# Reading a minibinder's interface with DNA polymerase III subunit chi

The binder covers a patch of helices and loops on DNA polymerase III subunit chi from Comamonadaceae, where aromatic and aliphatic side chains lie among small polar ones. It has 65 residues and meets this surface with two helices and the loop between them.

Target sequence: MTSVEFHFNAADKLNYTCRLLRKANAKGSNVVVIAQQPLLSELDAALWSFDTLSFLPHCVAGGAADNVLTASPIVIADSTRLAPHADVLVNLSNTVPAGFERFERLIEVVSQDQQDRLVARQRWKHYADRGYSIDRKEVESKSA

Starting binder: DEELEKELKKLAKRYKKFFIKWKKKLPGDIEVPFSWVRQRFKQARKEMGKKPADRLEKLFEKLLQ

Co-folded model of the target and the binder:
């Protein structure tokens, strides 16, 4: 049964996600990230520039050749349909990602934005009502 | 400019290390790490401009020969 984690209070959702993906990649975890435009394209660009000390190999599903898709440790997609991995799913969208049940871990990332937090509570309720175990992690970021 | 050239050489060496690492992990699929590096150079053209990014790519290619 998929373990669900909510990472709350991210000051910068994009930057936090880049740090999360770097950590997962260093551990050898494969990750699928669900995002919609424009955030999808912003994450794609950020991952090529985020860490000048290590190269974060990734691809965007639907635009990559099949062998690139299956070999990429990080895959950005707008749905789980083409997902080549079942380890970790990171959700940056505002809806429950269809097909999340086939992943070992689901990580929900929630920013400090009030609307983002509101819709995230609806997703939390969705998982809770279906008996998923939900862990919480408050992202340590302080507004300057 | 000598300072820019030194920084580009440093980056090219890092990208070579990355490429060699993945080439070993994916024997027979060398095109895969090439595709990632091509995407990085595409992004580099947006960030630093075409001329310095093209120079970076040439330095990388020389290191592989």
């Amino acid at each position: 049964m998929t373990s669900v984690e909510f990472h709350f209070n991210a000051a910068d959702k994009l930057n936090y996600t880049c740090r999360l993906l770097r950590k997962a990649n260093a551990k050898g975890s494969n990750v699928v990230v669900i995002a919609q435009q424009p955030l999808l394209s912003e994450l794609d660009a950020a991952l090529w520039s985020f860490d000048t000390l290590s190269f974060l190999p990734h691809c965007v599903a639907g635009g990559a050749a099949d062998n690139v898709l299956t070999a990429s440790p990080i895959v950005i997609a707008d749905s789980t349909r083409l997902a080549p991995h079942a380890d970790v799913l990171v959700n940056l969208s505002n809806t429950v990602p269809a097909g999340f049940e086939r992943f070992e871990r689901l990580i929900e990332v929630v920013s400090q934005d009030q609307q983002d937090r509101l819709v995230a509570r609806q997703r939390w309720k969705h998982y809770a009502d279906r008996g998923y175990s939900i862990d919480r992690k408050e992202v340590e970021s302080k507004s300057a | 400019d000598e300072e820019l050239e030194k920084e580009l050489k440093k980056l090219a060496k890092r990208y070579k290390k990355f490429f060699i690492k993945w080439k070993k992990k994916l024997p027979g699929d060398i095109e895969v790490p090439f595709s990632w590096v091509r995407q990085r150079f595409k992004q580099a053209r947006k960030e630093m401009g075409k001329k310095p990014a093209d120079r970076l790519e040439k330095l990388f290619e020389k290191l592989l020969q």

Every structure and binding outcome here is a computer prediction, and none has been measured. Each mutant is compared with the baseline, the best design so far. Mutations are always in the binder, and the residues they touch belong to the target.

## Mutant 1

What happens with leucine in place of Ser35 and isoleucine in place of Trp36? In the second helix, Ser35 grazes target Val68, while Trp36 lies against Trp48, Pro57, Ala71, Ser72 and Pro73 and hydrogen-bonds to Ser72.

Predicted binding is far weaker, and no reliable bound arrangement emerges. Losing the broad tryptophan ring is the likely cause, though the pair cannot be separated.

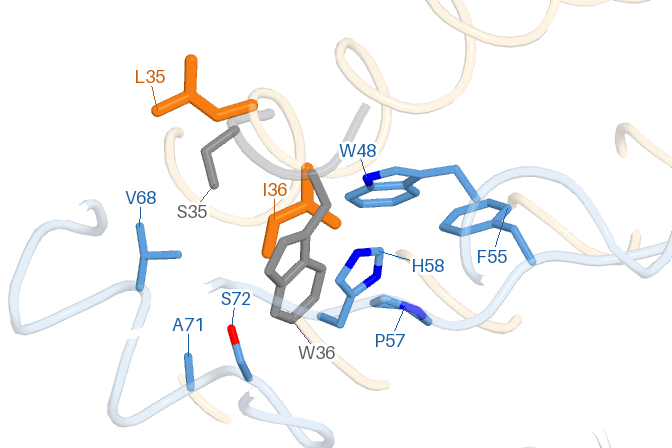
Positions 35 and 36 change to leucine and isoleucine near target Trp48, Pro57, Val68 and Ser72, with old side chains gray, new ones orange and target residues blue. Each close-up shows one of several predicted models, with close polar atoms joined by dashes; some don't hold up in repeat predictions, and the text doesn't count them.

## Mutant 2

How does the binder fare with alanine in place of Phe18 and methionine in place of Gln39? Phe18, in the first helix, touches target Phe55 and Pro57; Gln39, in the second, touches Trp48.

The pair is predicted to destabilize the complex. Met39 still reaches Trp48, but Ala18 has no consistent partner, and binder Trp22 trades Pro73 for Phe55. Alanine may be too small to cover this nonpolar spot.

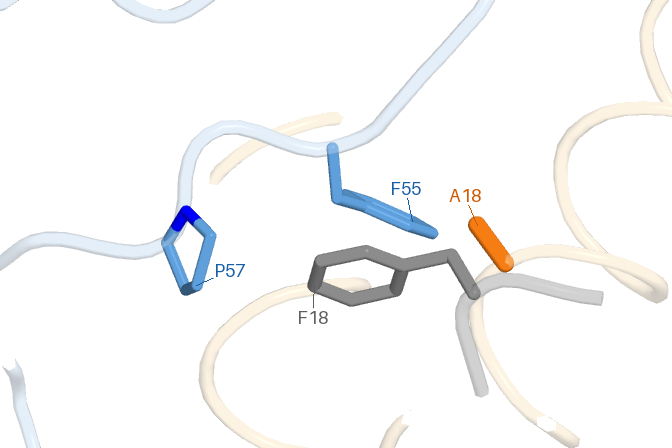
Alanine replaces Phe18 near target Phe55 and Pro57.

## Mutant 3

What about leucine in place of Arg14, a first-helix residue resting on target Leu53?

Predicted binding is about the same, so the baseline stays. Leucine also contacts Leu53, suggesting that arginine's charge is dispensable.

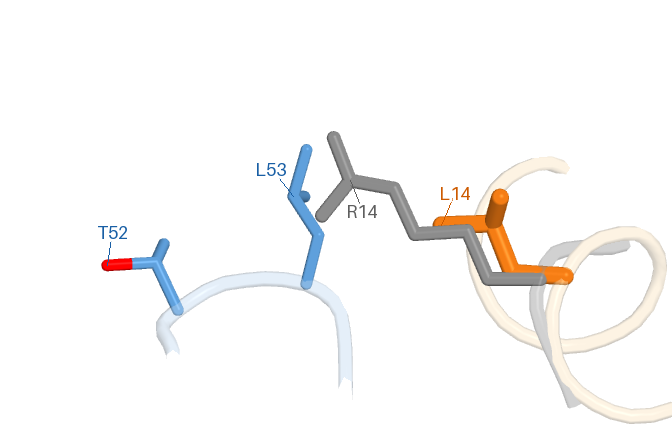
Leucine replaces Arg14 near target Thr52 and Leu53.

## Mutant 4

What follows from proline in place of Leu26, the loop residue that leans on target Ala71?

This is predicted to destabilize the complex greatly, leaving its geometry uncertain. Proline has less reach and restricts the backbone, and either could disturb the loop's fit.

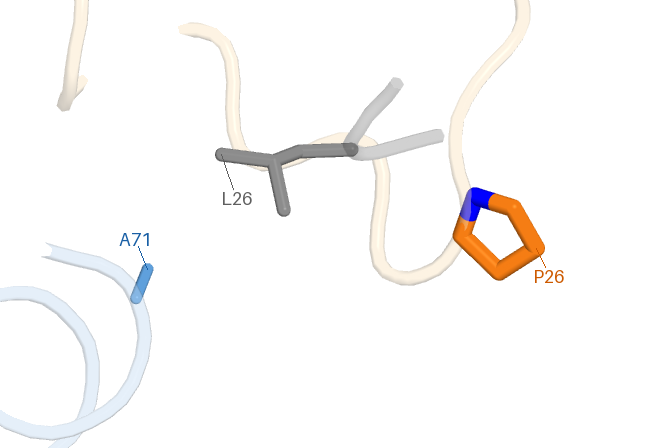
Proline replaces Leu26 near target Ala71, with the mutant laid onto the earlier design's pose.

## Mutant 5

What is the effect of aspartate in place of Gln43, which lies against target Ala45 and Trp48 from the second helix?

Predicted binding is much weaker, with no dependable placement of the binder. A short, charged side chain probably covers these residues poorly and may be repelled by target Asp44.

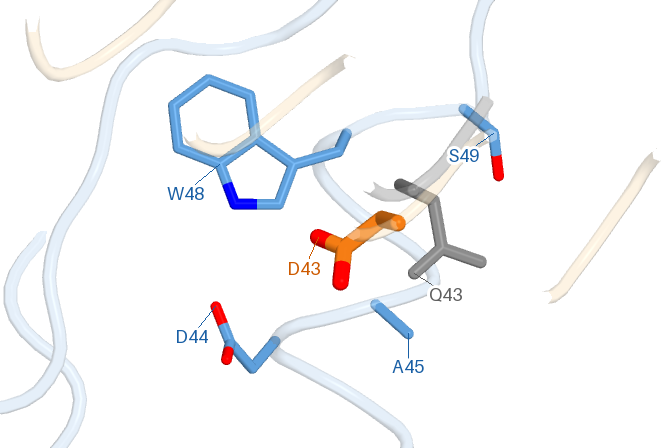
Aspartate replaces Gln43 near target Asp44, Ala45, Trp48 and Ser49.

## Mutant 6

What comes of lysine in place of Phe18 and methionine in place of Arg40? Phe18 covers target Phe55 and Pro57. Arg40, in the second helix, contacts Trp48 and Phe55 and hydrogen-bonds to the Trp48 backbone.

Together they are predicted to destabilize the complex severely, and the binder finds no convincing position. Lysine brings charge to a nonpolar spot, while methionine cannot donate arginine's hydrogen bond. Either could be responsible.

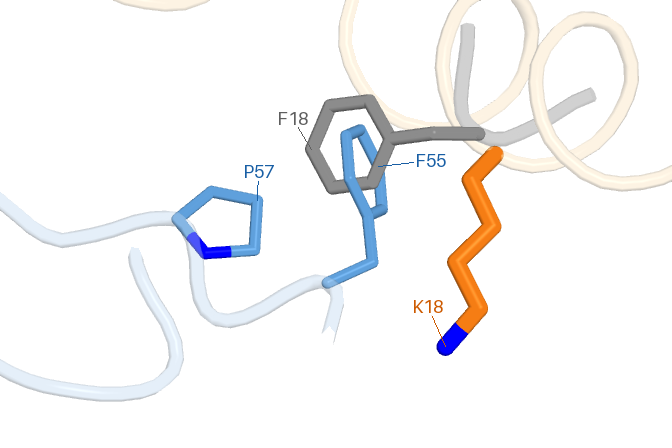
Lysine replaces Phe18 near target Phe55 and Pro57.

## Mutant 7

How does phenylalanine fare in place of Trp36, which spans target Trp48, Pro57 and Ala71 through Pro73?

Predicted binding is far weaker. Phe36 keeps Trp48 and Pro57 but loses Ala71, Ser72 and Pro73, including the hydrogen bond. Aromatic character alone seems insufficient without tryptophan's size and ring NH.

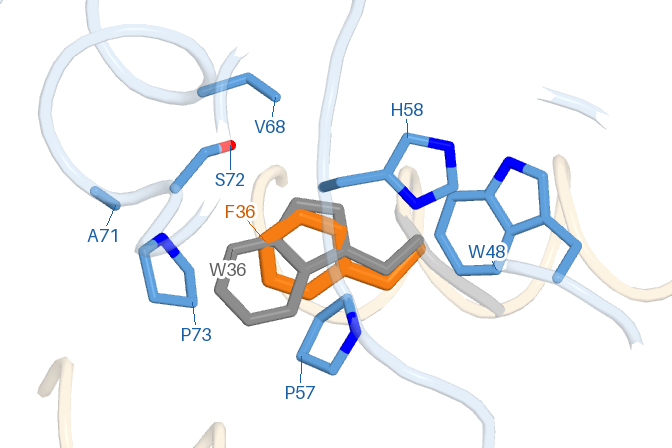
Phenylalanine replaces Trp36 near target Trp48, Pro57, Ala71, Ser72 and Pro73.

## Mutant 8

What happens with tyrosine in place of Glu31, which hydrogen-bonds to target Asn67 from the second helix?

Predicted binding hardly changes, and the baseline stands. Tyr31 makes no lasting contact, while binder Asp29 settles against Asn67. The lost bond may be worth little, since water can satisfy such polar groups.

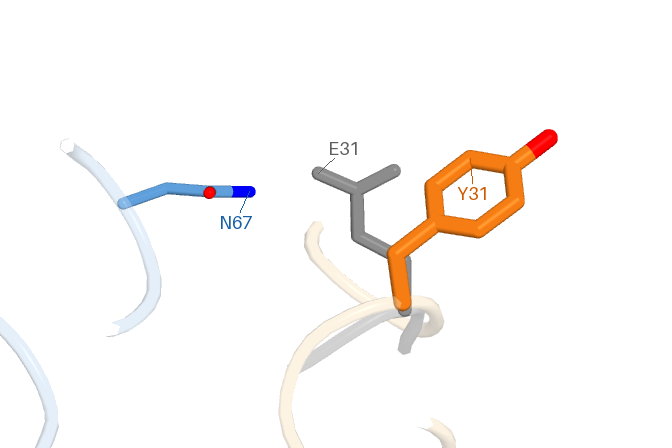
Tyrosine replaces Glu31 near target Asn67.

## Mutant 9

What about isoleucine in place of Phe18, the ring resting on target Phe55 and Pro57?

The mutation is predicted to stabilize the complex and enters the baseline. Ile18 keeps Phe55 and trades Pro57 for Ser54. A branched nonpolar side chain may fit this loop more snugly than a flat ring, while offering bulk that alanine lacks.

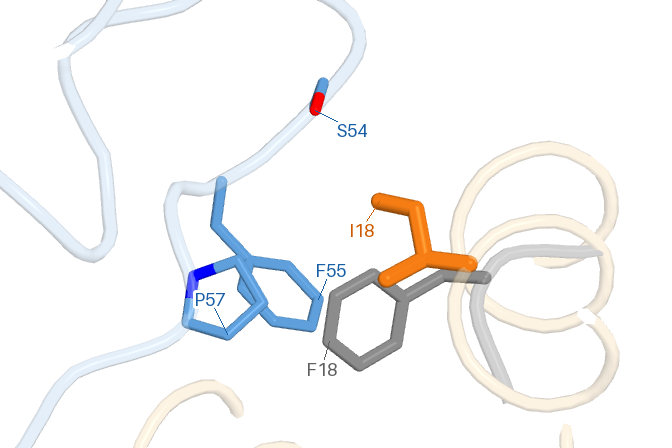
Isoleucine replaces Phe18 near target Ser54, Phe55 and Pro57.

## Mutant 10

What results from threonine in place of Leu26 and isoleucine in place of Glu47? Leu26 contacts target Ala71, and Glu47, in the second helix, hydrogen-bonds to Ser49.

Predicted binding is much weaker. Thr26 only brushes Ala71, binder Val32 loses that partner, and Ile47 touches Ser49 without a hydrogen bond. As with proline, leucine's reach may be missed, though position 47 could share the blame.

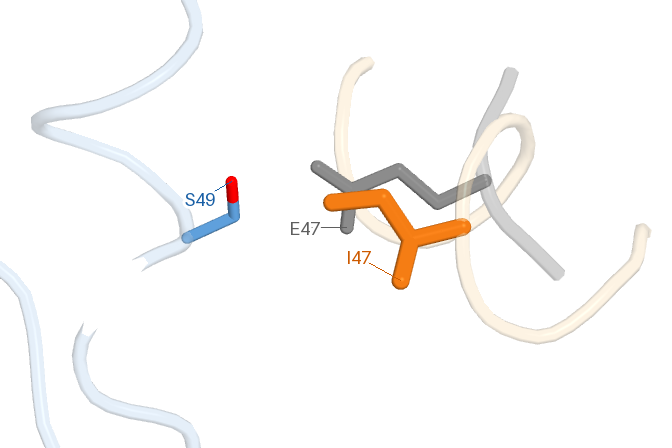
Isoleucine replaces Glu47 near target Ser49.

## Mutant 11

What is the effect of lysine in place of Arg40, which contacts target Trp48 and Phe55 and bonds to the Trp48 backbone?

Predicted binding is stronger, making this the new baseline. Lys40 keeps those interactions and adds a hydrogen bond to the Ser54 backbone, while binder Tyr15 gains one to the Thr52 backbone. Binder Val32 loses Ala71, and Glu47 touches Ser49 without bonding. Lysine's compact charged tip may fit better among the backbone oxygens.

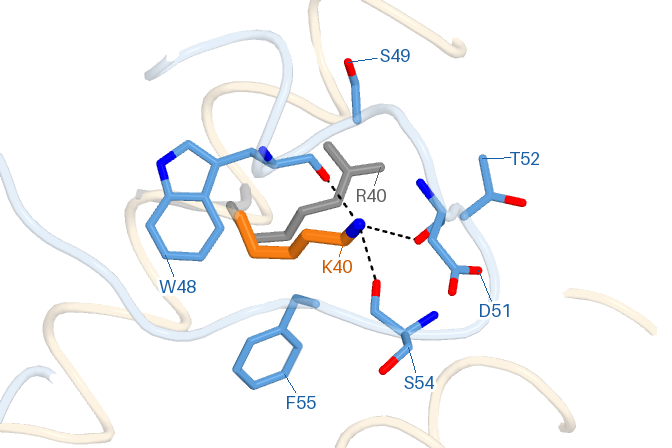
Lysine replaces Arg40 near target Trp48, Ser54 and Phe55.

## Mutant 12

How does the binder fare with alanine in place of Arg14 and glutamate in place of Ser35? Arg14 rests on target Leu53, and Ser35 skims Val68.

The pair is predicted to stabilize the complex, and both are carried forward. Ala14 scarcely reaches Leu53, but binder Lys10 now does, and Glu35 lies against Val68. Binder Val32 regains Ala71 and Glu47 its bond to Ser49, while Lys40 loses its bond to Ser54. The binder may seat better overall, but neither mutation can be credited alone.

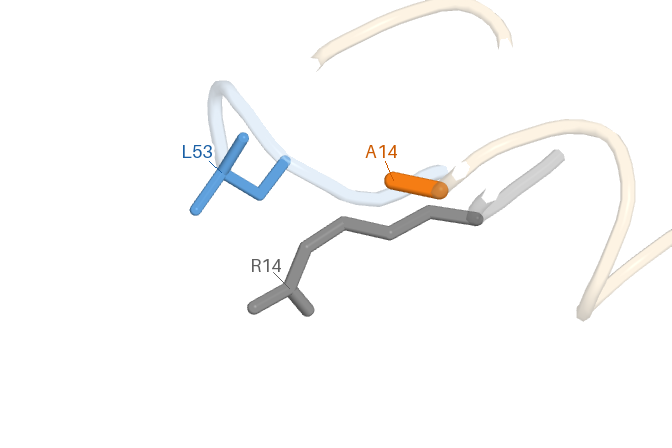
Alanine replaces Arg14 near target Leu53.

## Mutant 13

What follows from aspartate in place of Glu35, which touches target Val68?

Predicted binding is essentially unchanged, so glutamate stays. Asp35 still contacts Val68, and binder Tyr15 picks up Leu53. Glutamate's extra length appears unnecessary.

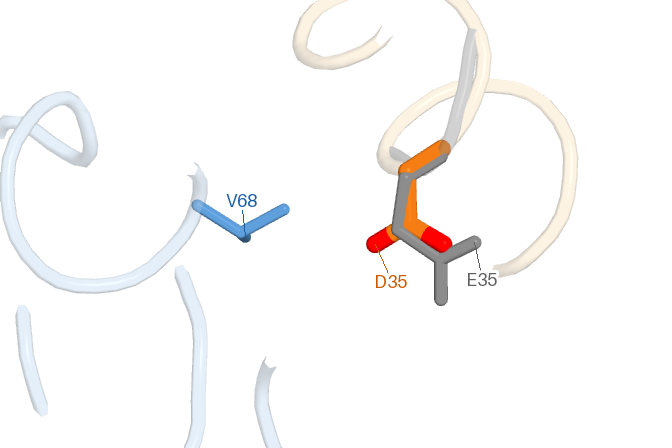
Aspartate replaces Glu35 near target Val68.

## Mutant 14

What happens with phenylalanine in place of Leu11, which sits against target Thr52 and Leu53 in the binder's first helix?

This is predicted to destabilize the complex greatly. Phe11 meets Phe50 and Phe55 instead. Binder Leu8 gains Phe50, Ile18 gains Pro57 and Trp22 gains Ala71, but Tyr15 and Ile18 lose Ser54, and Tyr15 loses its bond to Thr52. The larger ring seems to push the helix into a poorer position despite the new contacts.

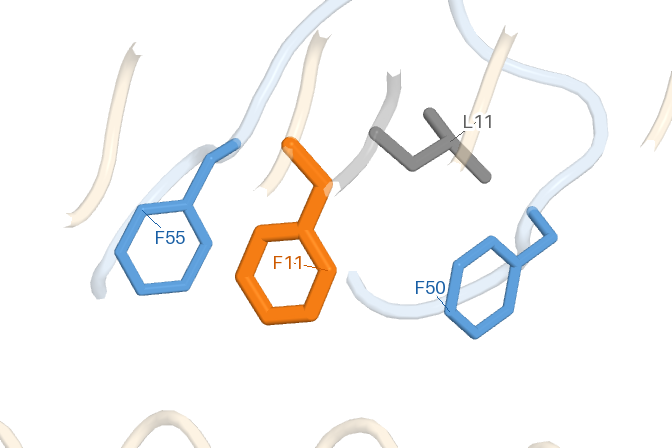
Phenylalanine replaces Leu11 near target Phe50 and Phe55, with the old binder laid onto the new pose.

## Mutant 15

What about glutamine in place of Asp29, a loop residue now just brushing target Asn67?

Predicted binding holds steady, and the baseline is kept. Gln29 is equally distant, so charge and length probably matter little here.

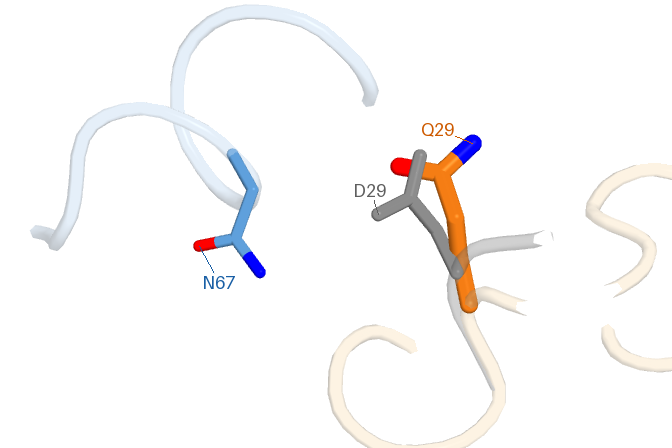
Glutamine replaces Asp29 near target Asn67.

## Mutant 16

What comes of tyrosine in place of Glu35, beside target Val68?

Predicted binding is again about level, and glutamate remains. Tyr35 contacts Val68, binder Tyr15 gains Leu53, and Lys40 regains its bond to Ser54, while Glu47's bond to Ser49 becomes a simple contact. The site seems tolerant of quite different side chains.

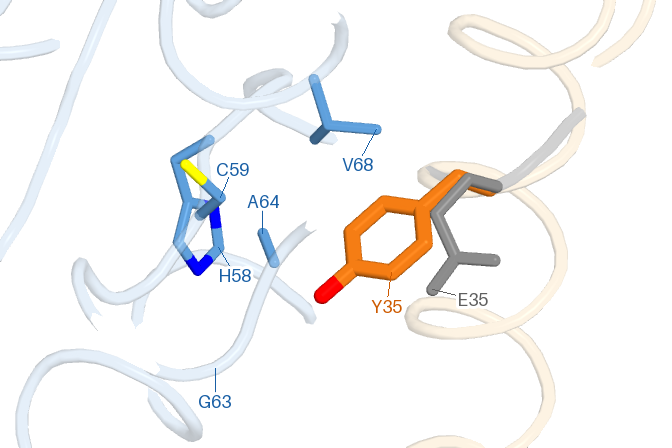
Tyrosine replaces Glu35 near target His58, Cys59, Ala64 and Val68.

## What the target wants

The best design is mutant 12, carrying Ala14, Ile18, Glu35 and Lys40. Its modelled interface is confident, and its predicted binding is far stronger than the starting binder's.

Final binder: DEELEKELKKLAKAYKKIFIKWKKKLPGDIEVPFEWVRQKFKQARKEMGKKPADRLEKLFEKLLQ

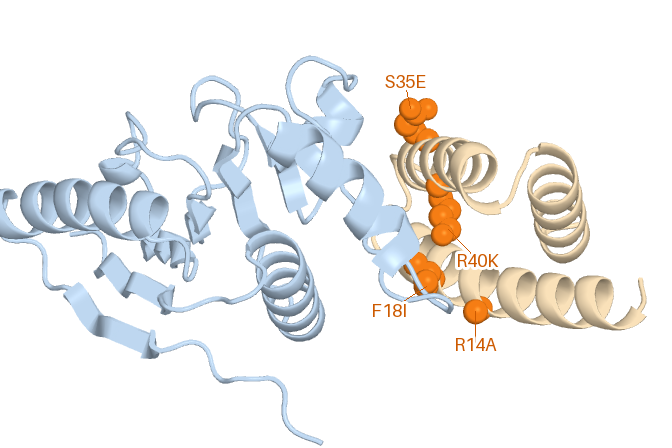
The final complex shows the target in pale blue, the binder in pale orange and the side chains that differ from the start as orange spheres.

In the binder's second helix, the predictions favor tryptophan at 36, bridging target Trp48, Pro57 and Pro73 and bonding to Ser72. They favor lysine at 40, whose chain lies on Trp48 and Phe55 while its tip bonds to the target backbone, and glutamine at 43 over Ala45 and Trp48.

Elsewhere they favor nonpolar side chains of well-matched size: leucine at 11 against target Thr52 and Leu53, isoleucine at 18 against Ser54 and Phe55, and leucine at 26 against Ala71. Binder Tyr15, Trp22 and Val32 add contacts but are untested. Positions 14, 29, 31 and 35 appear more forgiving.

The predictions argue against phenylalanine at 11 or 36, proline at 26 and aspartate at 43. On evidence from paired mutations only, they also discourage alanine or lysine at 18, threonine at 26, and removing the hydrogen-bonding groups at 40 and 47.